# Fitting a two-helix minibinder to rice Os04g0348600

The site on Os04g0348600, a protein from Oryza, poses a problem of mixed chemistry. Helices and strands present hydrophobic side chains with polar and charged groups among them, so a binder must cover the greasy surface without leaving buried polar atoms unpaired.

Target sequence: MAQRVGHSADGVFVMIVDEDKSHANFARGMLSSLNFHVIVYSSPVNALVFLENNAQDVAVVLAAVDMKQLSGFQFLEAARVKRQDLQVISK

Starting binder, 90 residues: DEDDPSYGNEREDIELLQELALELYELFEEFFELIKNVKKFFPGLSKKEREAIISKISKEFMYEMERVAEEFAKVIKRIRKRRRRRRERA

The two are predicted to dock like this:
């Protein structure tokens, strides 16, 4: 089948929460090339605000573990309280 | 087709989704580290040789990431279809 832009992950939103902007931008570029819709936050607090105020179905959140303002465990717990079916990956 | 164990099937799909997301993220991390540190991992290469290695590494990682992303999207579509069917039968 022909490789056409816009088919592999069409309609799938992925959120990146990562204080390292260089790492986040690399991940955004790669995920976008795979046709994911990518939402990037360098602040876990702002990411939680987005999740509270947005009905957009985010398939997964990729969150850094070693964030200084809010630990990966605290973020994961808070995000799951707001979206029980949300997948949060912390590294 | 699944019926009443849709909670169990959806749970399995959610676990599979977690595994696929983690695999994709680990591929990103490995790719990022290799590209960022190409001189350290492949010392003594000329600029032309470095570009060739980067190109080959990029092709291999993109191939793997495309496969994982396709499976990720299939699982998402399966979950969405299952949830839509539940609403239609209510």
């Amino acid at each position: 089948m022909a490789q056409r832009v816009g088919h592999s992950a069409d309609g799938v939103f992925v959120m990146i929460v990562d204080e390292d902007k260089s790492h986040a931008n690399f991940a955004r570029g790669m995920l976008s090339s795979l046709n994911f819709h990518v939402i990037v936050y360098s602040s876990p607090v702002n990411a939680l605000v987005f999740l509270e105020n947005n009905a957009q179905d985010v398939a997964v959140v990729l969150a850094a573990v070693d964030m200084k303002q809010l630990s990966g465990f605290q973020f994961l717990e808070a995000a799951r309280v707001k979206r029980q079916d949300l997948q949060v990956i912390s590294k | 087709d699944e019926d009443d164990p849709s909670y169990g099937n959806e749970r399995e799909d959610i676990e599979l989704l977690q595994e696929l997301a983690l695999e994709l993220y680990e591929l990103f991390e490995e790719f990022f580290e290799l590209i960022k540190n190409v001189k350290k991992f492949f010392p003594g290469l000329s600029k032309k040789e470095r570009e060739a290695i980067i190109s080959k590494i990029s092709k291999e990682f993109m191939y793997e990431m495309e496969r994982v992303a396709e499976e990720f999207a299939k699982v998402i579509k399966r979950i969405r279809k299952r949830r839509r069917r539940r609403r239609e039968r209510a």

All structures and binding effects described here come from prediction, and none has been measured. Substitutions always refer to the binder, and each variant is built on and compared with the best design so far.

## A69G

With A69G, predicted affinity decreases. In helix 2, the alanine rests against target L34 and F36, whereas glycine only grazes target S8 and F36. Losing the methyl group probably leaves a gap, and glycine may also loosen the helix.

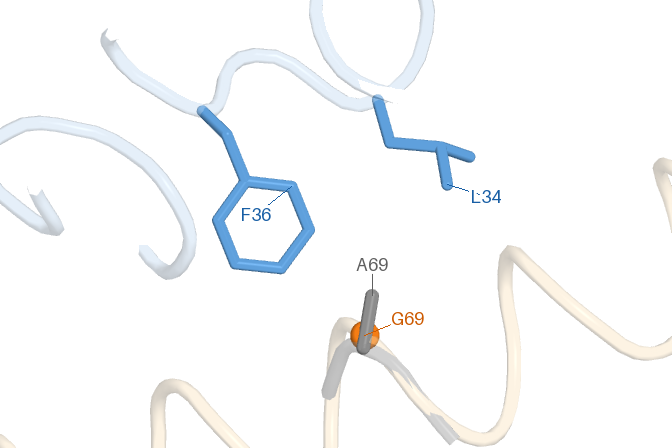
A69G beside target L34 and F36, with the old side chain gray, the new one orange and target residues blue. Only one of the repeated predictions is pictured each time, with dashes for its possible hydrogen bonds; only those that persist from model to model count as bonds in the text.

## L22I, Y25V, M65L and R83M

Together, L22I, Y25V, M65L and R83M leave computed binding about the same. In helix 1, I22 shifts from target K91 to I89, and V25 still reaches target L62 and K91. L65 adds contact with target M30 and L31, while M83 gives up the salt bridge to target D85. Gains and losses may cancel, and the starting design stays.

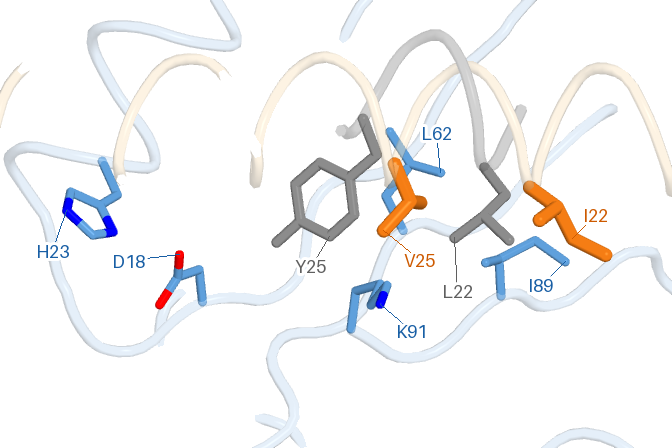
Y25V and L22I with target L62, I89 and K91.

## Q18E, F32Y and F72W

The combination of Q18E, F32Y and F72W is expected to reduce affinity. E18 loses the hydrogen bond to target Q87, and Y32 keeps the old contacts. The bulkier W72 trades target A59 for V14, suggesting an altered fit on the hydrophobic strands.

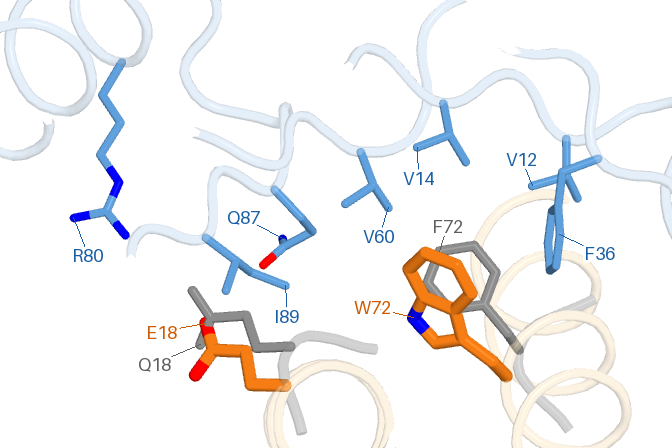
F72W and Q18E with target V14, F36, V60 and Q87.

## F32Y

F32Y alone strengthens predicted binding and is carried forward. Both rings lie against target H23 and F26, so the contacts do not explain the gain, though a hydroxyl may suit this partly polar edge. The previous loss therefore probably involved Q18E or F72W.

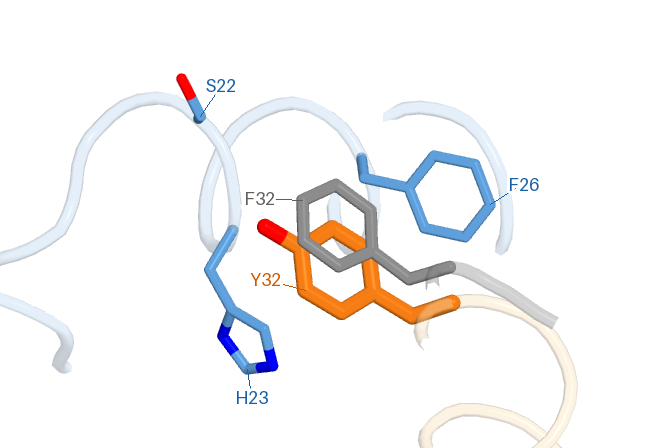
F32Y with target S22, H23 and F26.

## F28A, E66R and K77W

After F28A, E66R and K77W, predicted affinity is essentially unchanged, and none is kept. A28 touches target M30 in place of H23, F26 and A27. R66 still meets target L34, and W77 retains a hydrogen bond to the target S8 backbone. A large ring at 28 appears dispensable in this combination.

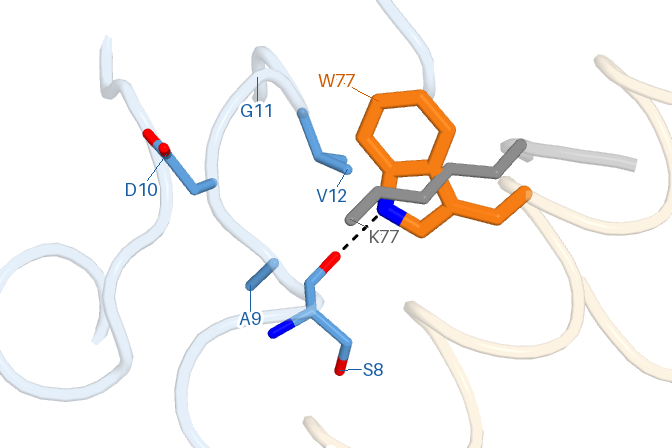
K77W near target S8, A9 and D10.

## E26Y, F72R, I76L and R80L

With E26Y, F72R, I76L and R80L, computed binding goes down sharply. No reliable bound arrangement emerges, so the new contacts are unknown. The substitutions remove the charge that pairs with target K91 and the side chain that bonds to the target G11 backbone. They also put a charge where F72 covered target V12, F36, A59 and V60, a likely penalty.

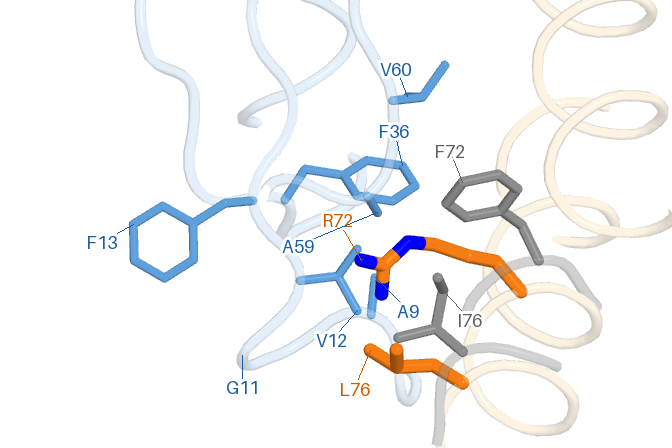
F72R and I76L, with the variant laid onto the earlier design's pose, near target V12, F36, A59 and V60.

## L24R, Y25F, F28I and E66R

The variant carrying L24R, Y25F, F28I and E66R ranks lower. The binder docks differently: position 25 moves from target L62, I89 and K91 to V12, A59 and V60, and I28 meets target L31 and F36. Placing arginine against target F36 at position 24 may contribute, but the shift obscures individual effects.

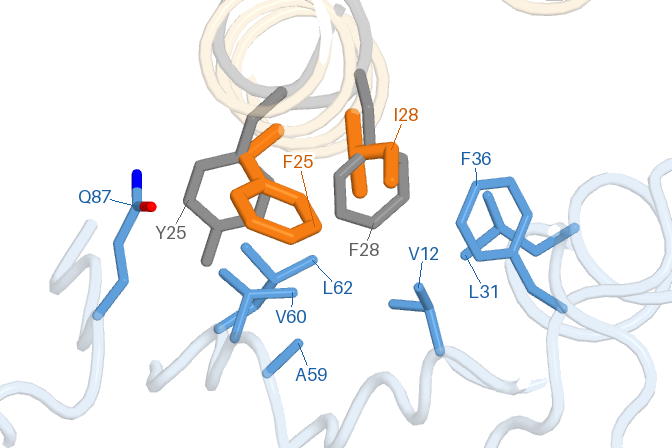
Y25F and F28I, with the old binder laid onto the new pose, near target V12, L31, F36 and V60.

## S58R

S58R makes no real difference to predicted affinity and is not retained. Neither side chain at this helix 2 position holds a lasting contact with the target.

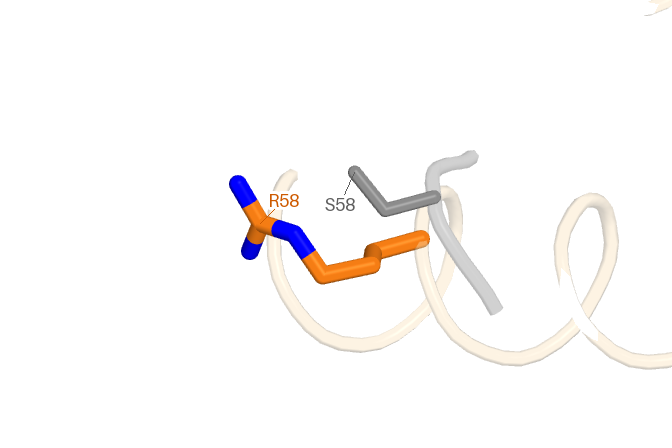
S58R, with no target residue close enough to draw.

## Y25R, E66M and E70A

For Y25R, E66M and E70A, predicted binding is weaker. R25 loses target L62 and I89 and keeps only K91, a like charge. M66 newly reaches target Q3 and R4, and A70 forms a backbone hydrogen bond with target S8, but these additions apparently fail to compensate.

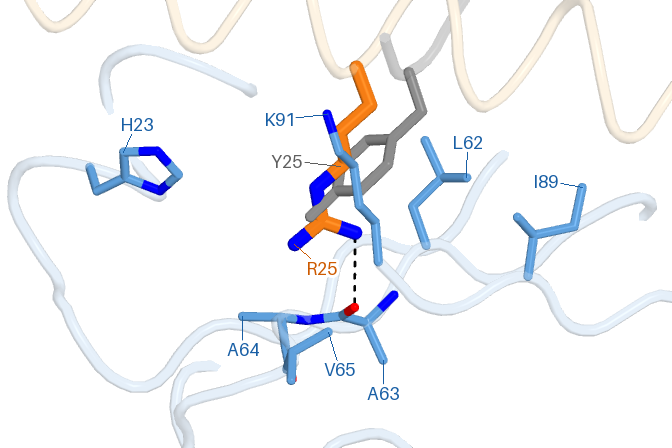
Y25R with target L62, I89 and K91.

## M65Q

M65Q lowers computed binding. Methionine spans target M30 and L34, while glutamine keeps only L34, and binder M62 also loses target M30. A polar amide is probably a poor match for this greasy helix face.

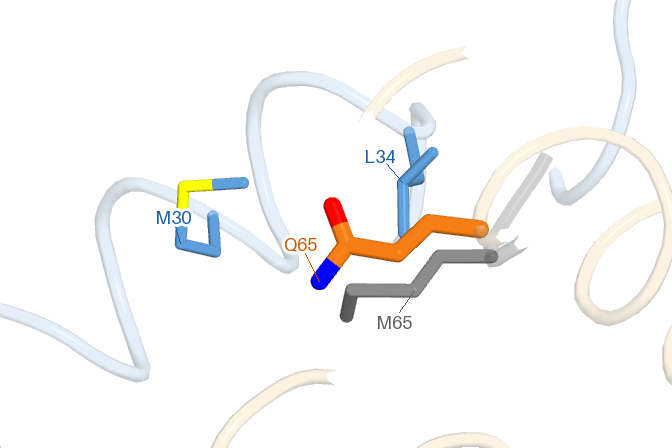
M65Q with target M30 and L34.

## Q18H, E26D and F28I

Combining Q18H, E26D and F28I is expected to enhance affinity greatly, and all three are carried forward. H18 hydrogen-bonds to target Q87 and leans on I89, while the shorter D26 preserves the salt bridge to target K91. I28 gives up target H23 but adds M30 and L31 to F26 and A27, plausibly seating helix 1 better. No substitution earns the credit alone, and F28I also appeared in a lower-ranked variant.

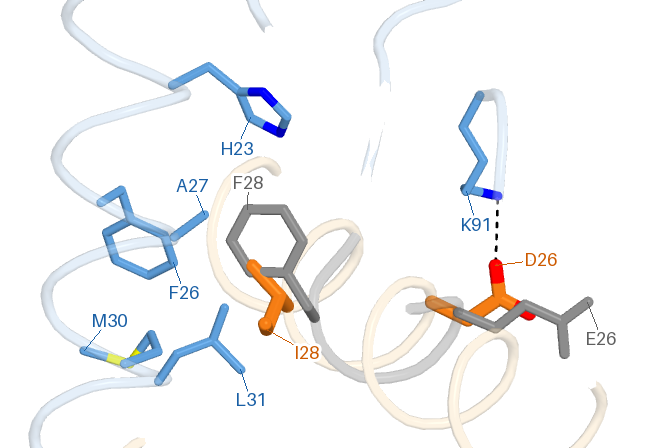
F28I and E26D with target F26, A27, M30, L31 and K91.

## E29D

With E29D, computed binding holds level, so glutamate stays. Aspartate keeps the hydrogen bond to target H23 and gains a salt bridge to K91, but no longer packs against H23. Either acid seems to serve here.

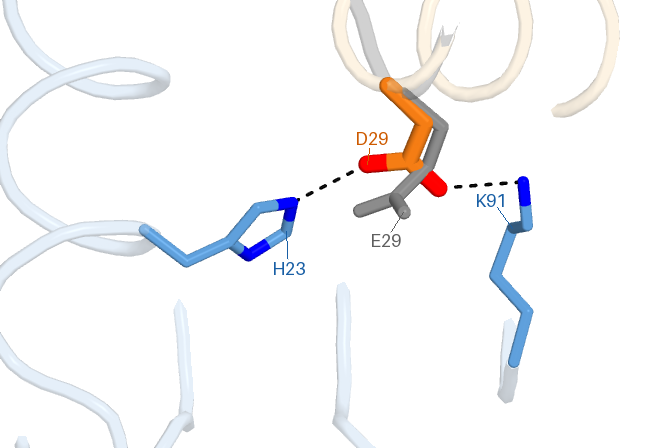
E29D with target H23 and K91.

## A21V, Y25E, I76Y and R80D

When A21V, Y25E, I76Y and R80D are combined, predicted affinity decreases. V21 and Y76 keep their predecessors' partners. E25 retains only target K91, losing H23, L62 and I89, and D80 drops the hydrogen bond to the target G11 backbone. As with arginine, a charge at 25 seems ill suited to the hydrophobic strands.

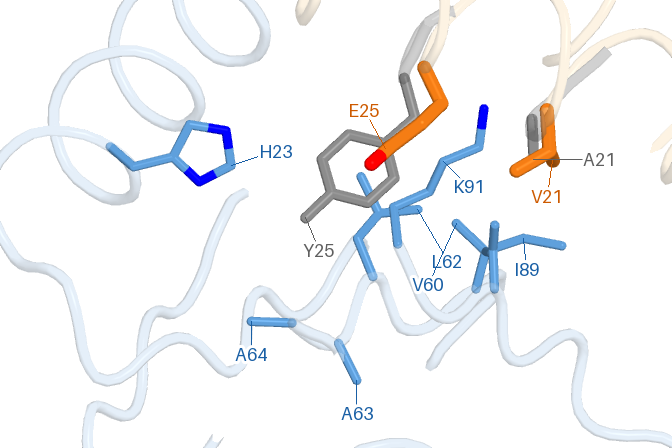
Y25E and A21V with target V60, L62, I89 and K91.

## E10I, L34Q, S58R and I76V

The set E10I, L34Q, S58R and I76V raises computed binding and becomes the best design so far. I10 removes a negative charge near target D85, probably easing repulsion, and binder I14 gains contact with target Q87. The smaller V76 still covers target V12 and A59. Q34 has no lasting target contact, and R58, neutral alone earlier, just brushes target M30.

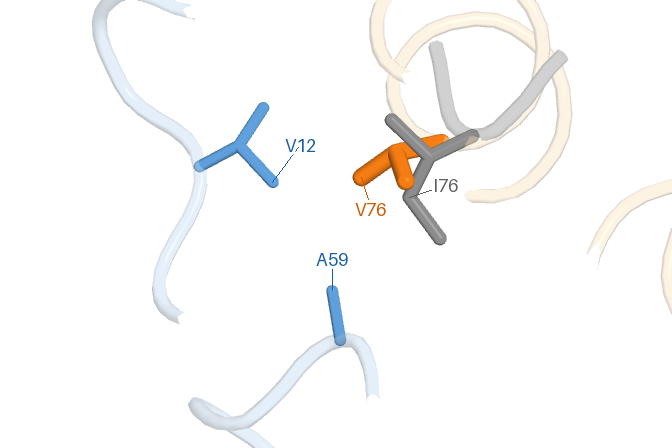
I76V with target V12 and A59.

## F72Y, R80V and R83D

With F72Y, R80V and R83D, predicted binding is much weaker. Y72 keeps target V12 but loses F36, A59 and V60. V80 cannot bond to the target G11 backbone, and D83 forfeits the salt bridge to target D85. Several attachments of helix 2 go at once, so the cause is uncertain.

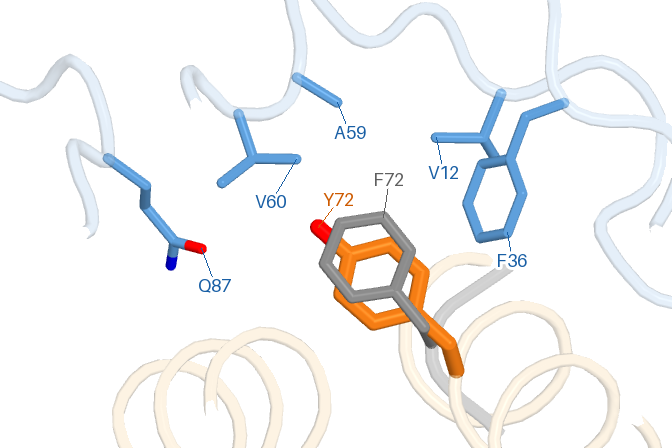
F72Y with target V12, F36, A59 and V60.

## L24I, F72Y and R83K

The variant with L24I, F72Y and R83K ranks far lower. K83 preserves the salt bridge to target D85, but I24 loses target L31, Y72 loses target A59, and binder R80 loses its backbone hydrogen bond. F72Y is common to this drop and the previous one, suggesting that a hydroxyl is unwelcome in that hydrophobic patch.

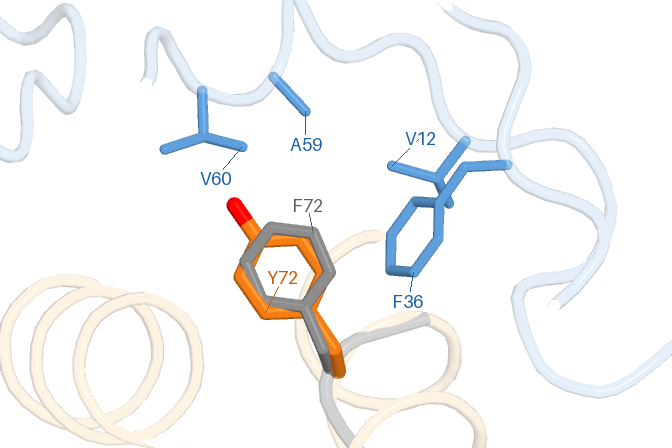
F72Y in this variant, with target V12, F36, A59 and V60.

## L17I, H18L and M65F

L17I, H18L and M65F together are expected to reduce affinity. I17 remains peripheral, and L18 still lies against target Q87 and I89 but cannot form the hydrogen bond. F65 adds target L31, while binder L24 loses target L31 and F36, perhaps through crowding.

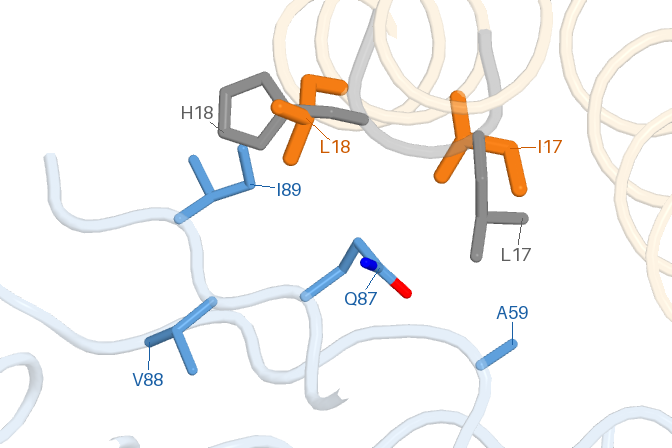
H18L and L17I with target A59, Q87 and I89.

## L22S, Y25A and E29D

Predicted affinity for L22S, Y25A and E29D is about unchanged, and they are not kept. S22 still touches target I89, A25 retains target L62 and K91, and D29 keeps the hydrogen bond to target H23. Like valine earlier, alanine suggests that position 25 does not need a ring.

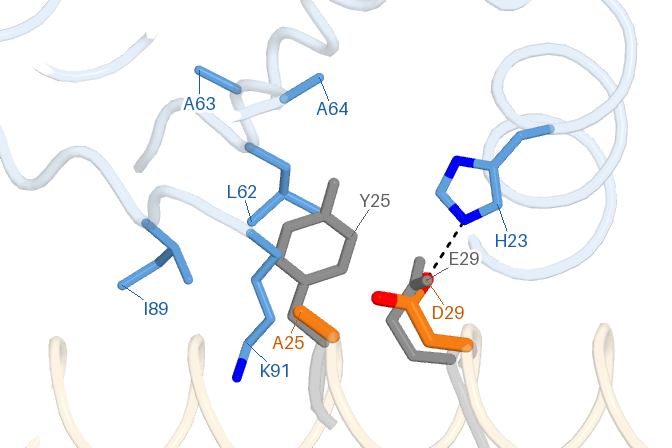
Y25A and E29D with target H23, L62, I89 and K91.

## E29R, F31I, E70D and R83Y

With E29R, F31I, E70D and R83Y, computed binding falls steeply. R29 loses the hydrogen bond to target H23 and brings positive charge near K91. I31 keeps target F26 but loses M30, and Y83 touches target D85 without a salt bridge. D70 gains a backbone hydrogen bond with target S8, apparently too little to offset these losses.

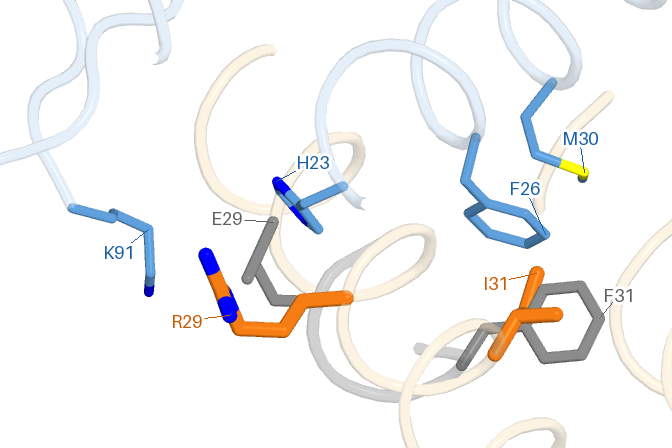
E29R and F31I with target H23, F26, M30 and K91.

## The resulting design

The best design overall carries E10I, Q18H, E26D, F28I, F32Y, L34Q, S58R and I76V. Its predicted binding is far stronger than that of the start, and its interface is modelled with confidence.

Final sequence: DEDDPSYGNIREDIELLHELALELYDLIEEFYEQIKNVKKFFPGLSKKEREAIISKIRKEFMYEMERVAEEFAKVVKRIRKRRRRRRERA

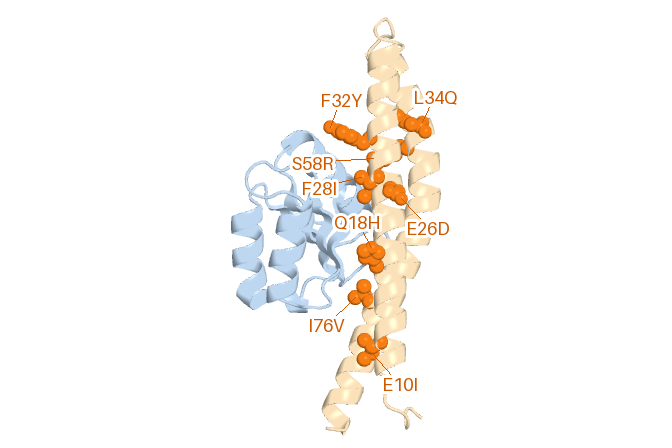
The final complex, with the target pale blue, the binder pale orange and side chains that differ from the start as orange spheres.

## What this target wants from a binder

The predictions favor a hydrophobic center. Binder L24, I28, F31, M65 and A69 cover target F26, A27, M30, L31, L34 and F36, while F72 and V76 cover the patch around target V12 and A59. Position 65 does best with a flexible nonpolar side chain, 69 with alanine over glycine, and 32 with tyrosine over phenylalanine. Every variant replacing F72 ranks lower, although none changes it alone.

Around this center, the predictions favor matched polar groups: histidine at 18 for target Q87, acids at 26 and 29 for target K91 and H23, and arginine at 80 for the target G11 backbone. The salt bridge from binder R83 to target D85 appears less essential, and position 25 tolerates small nonpolar residues.

The predictions argue against a charge at 25, a positive charge at 29, an amide at 65, added bulk or polarity at 72 and, more tentatively, an acid at 10 near target D85.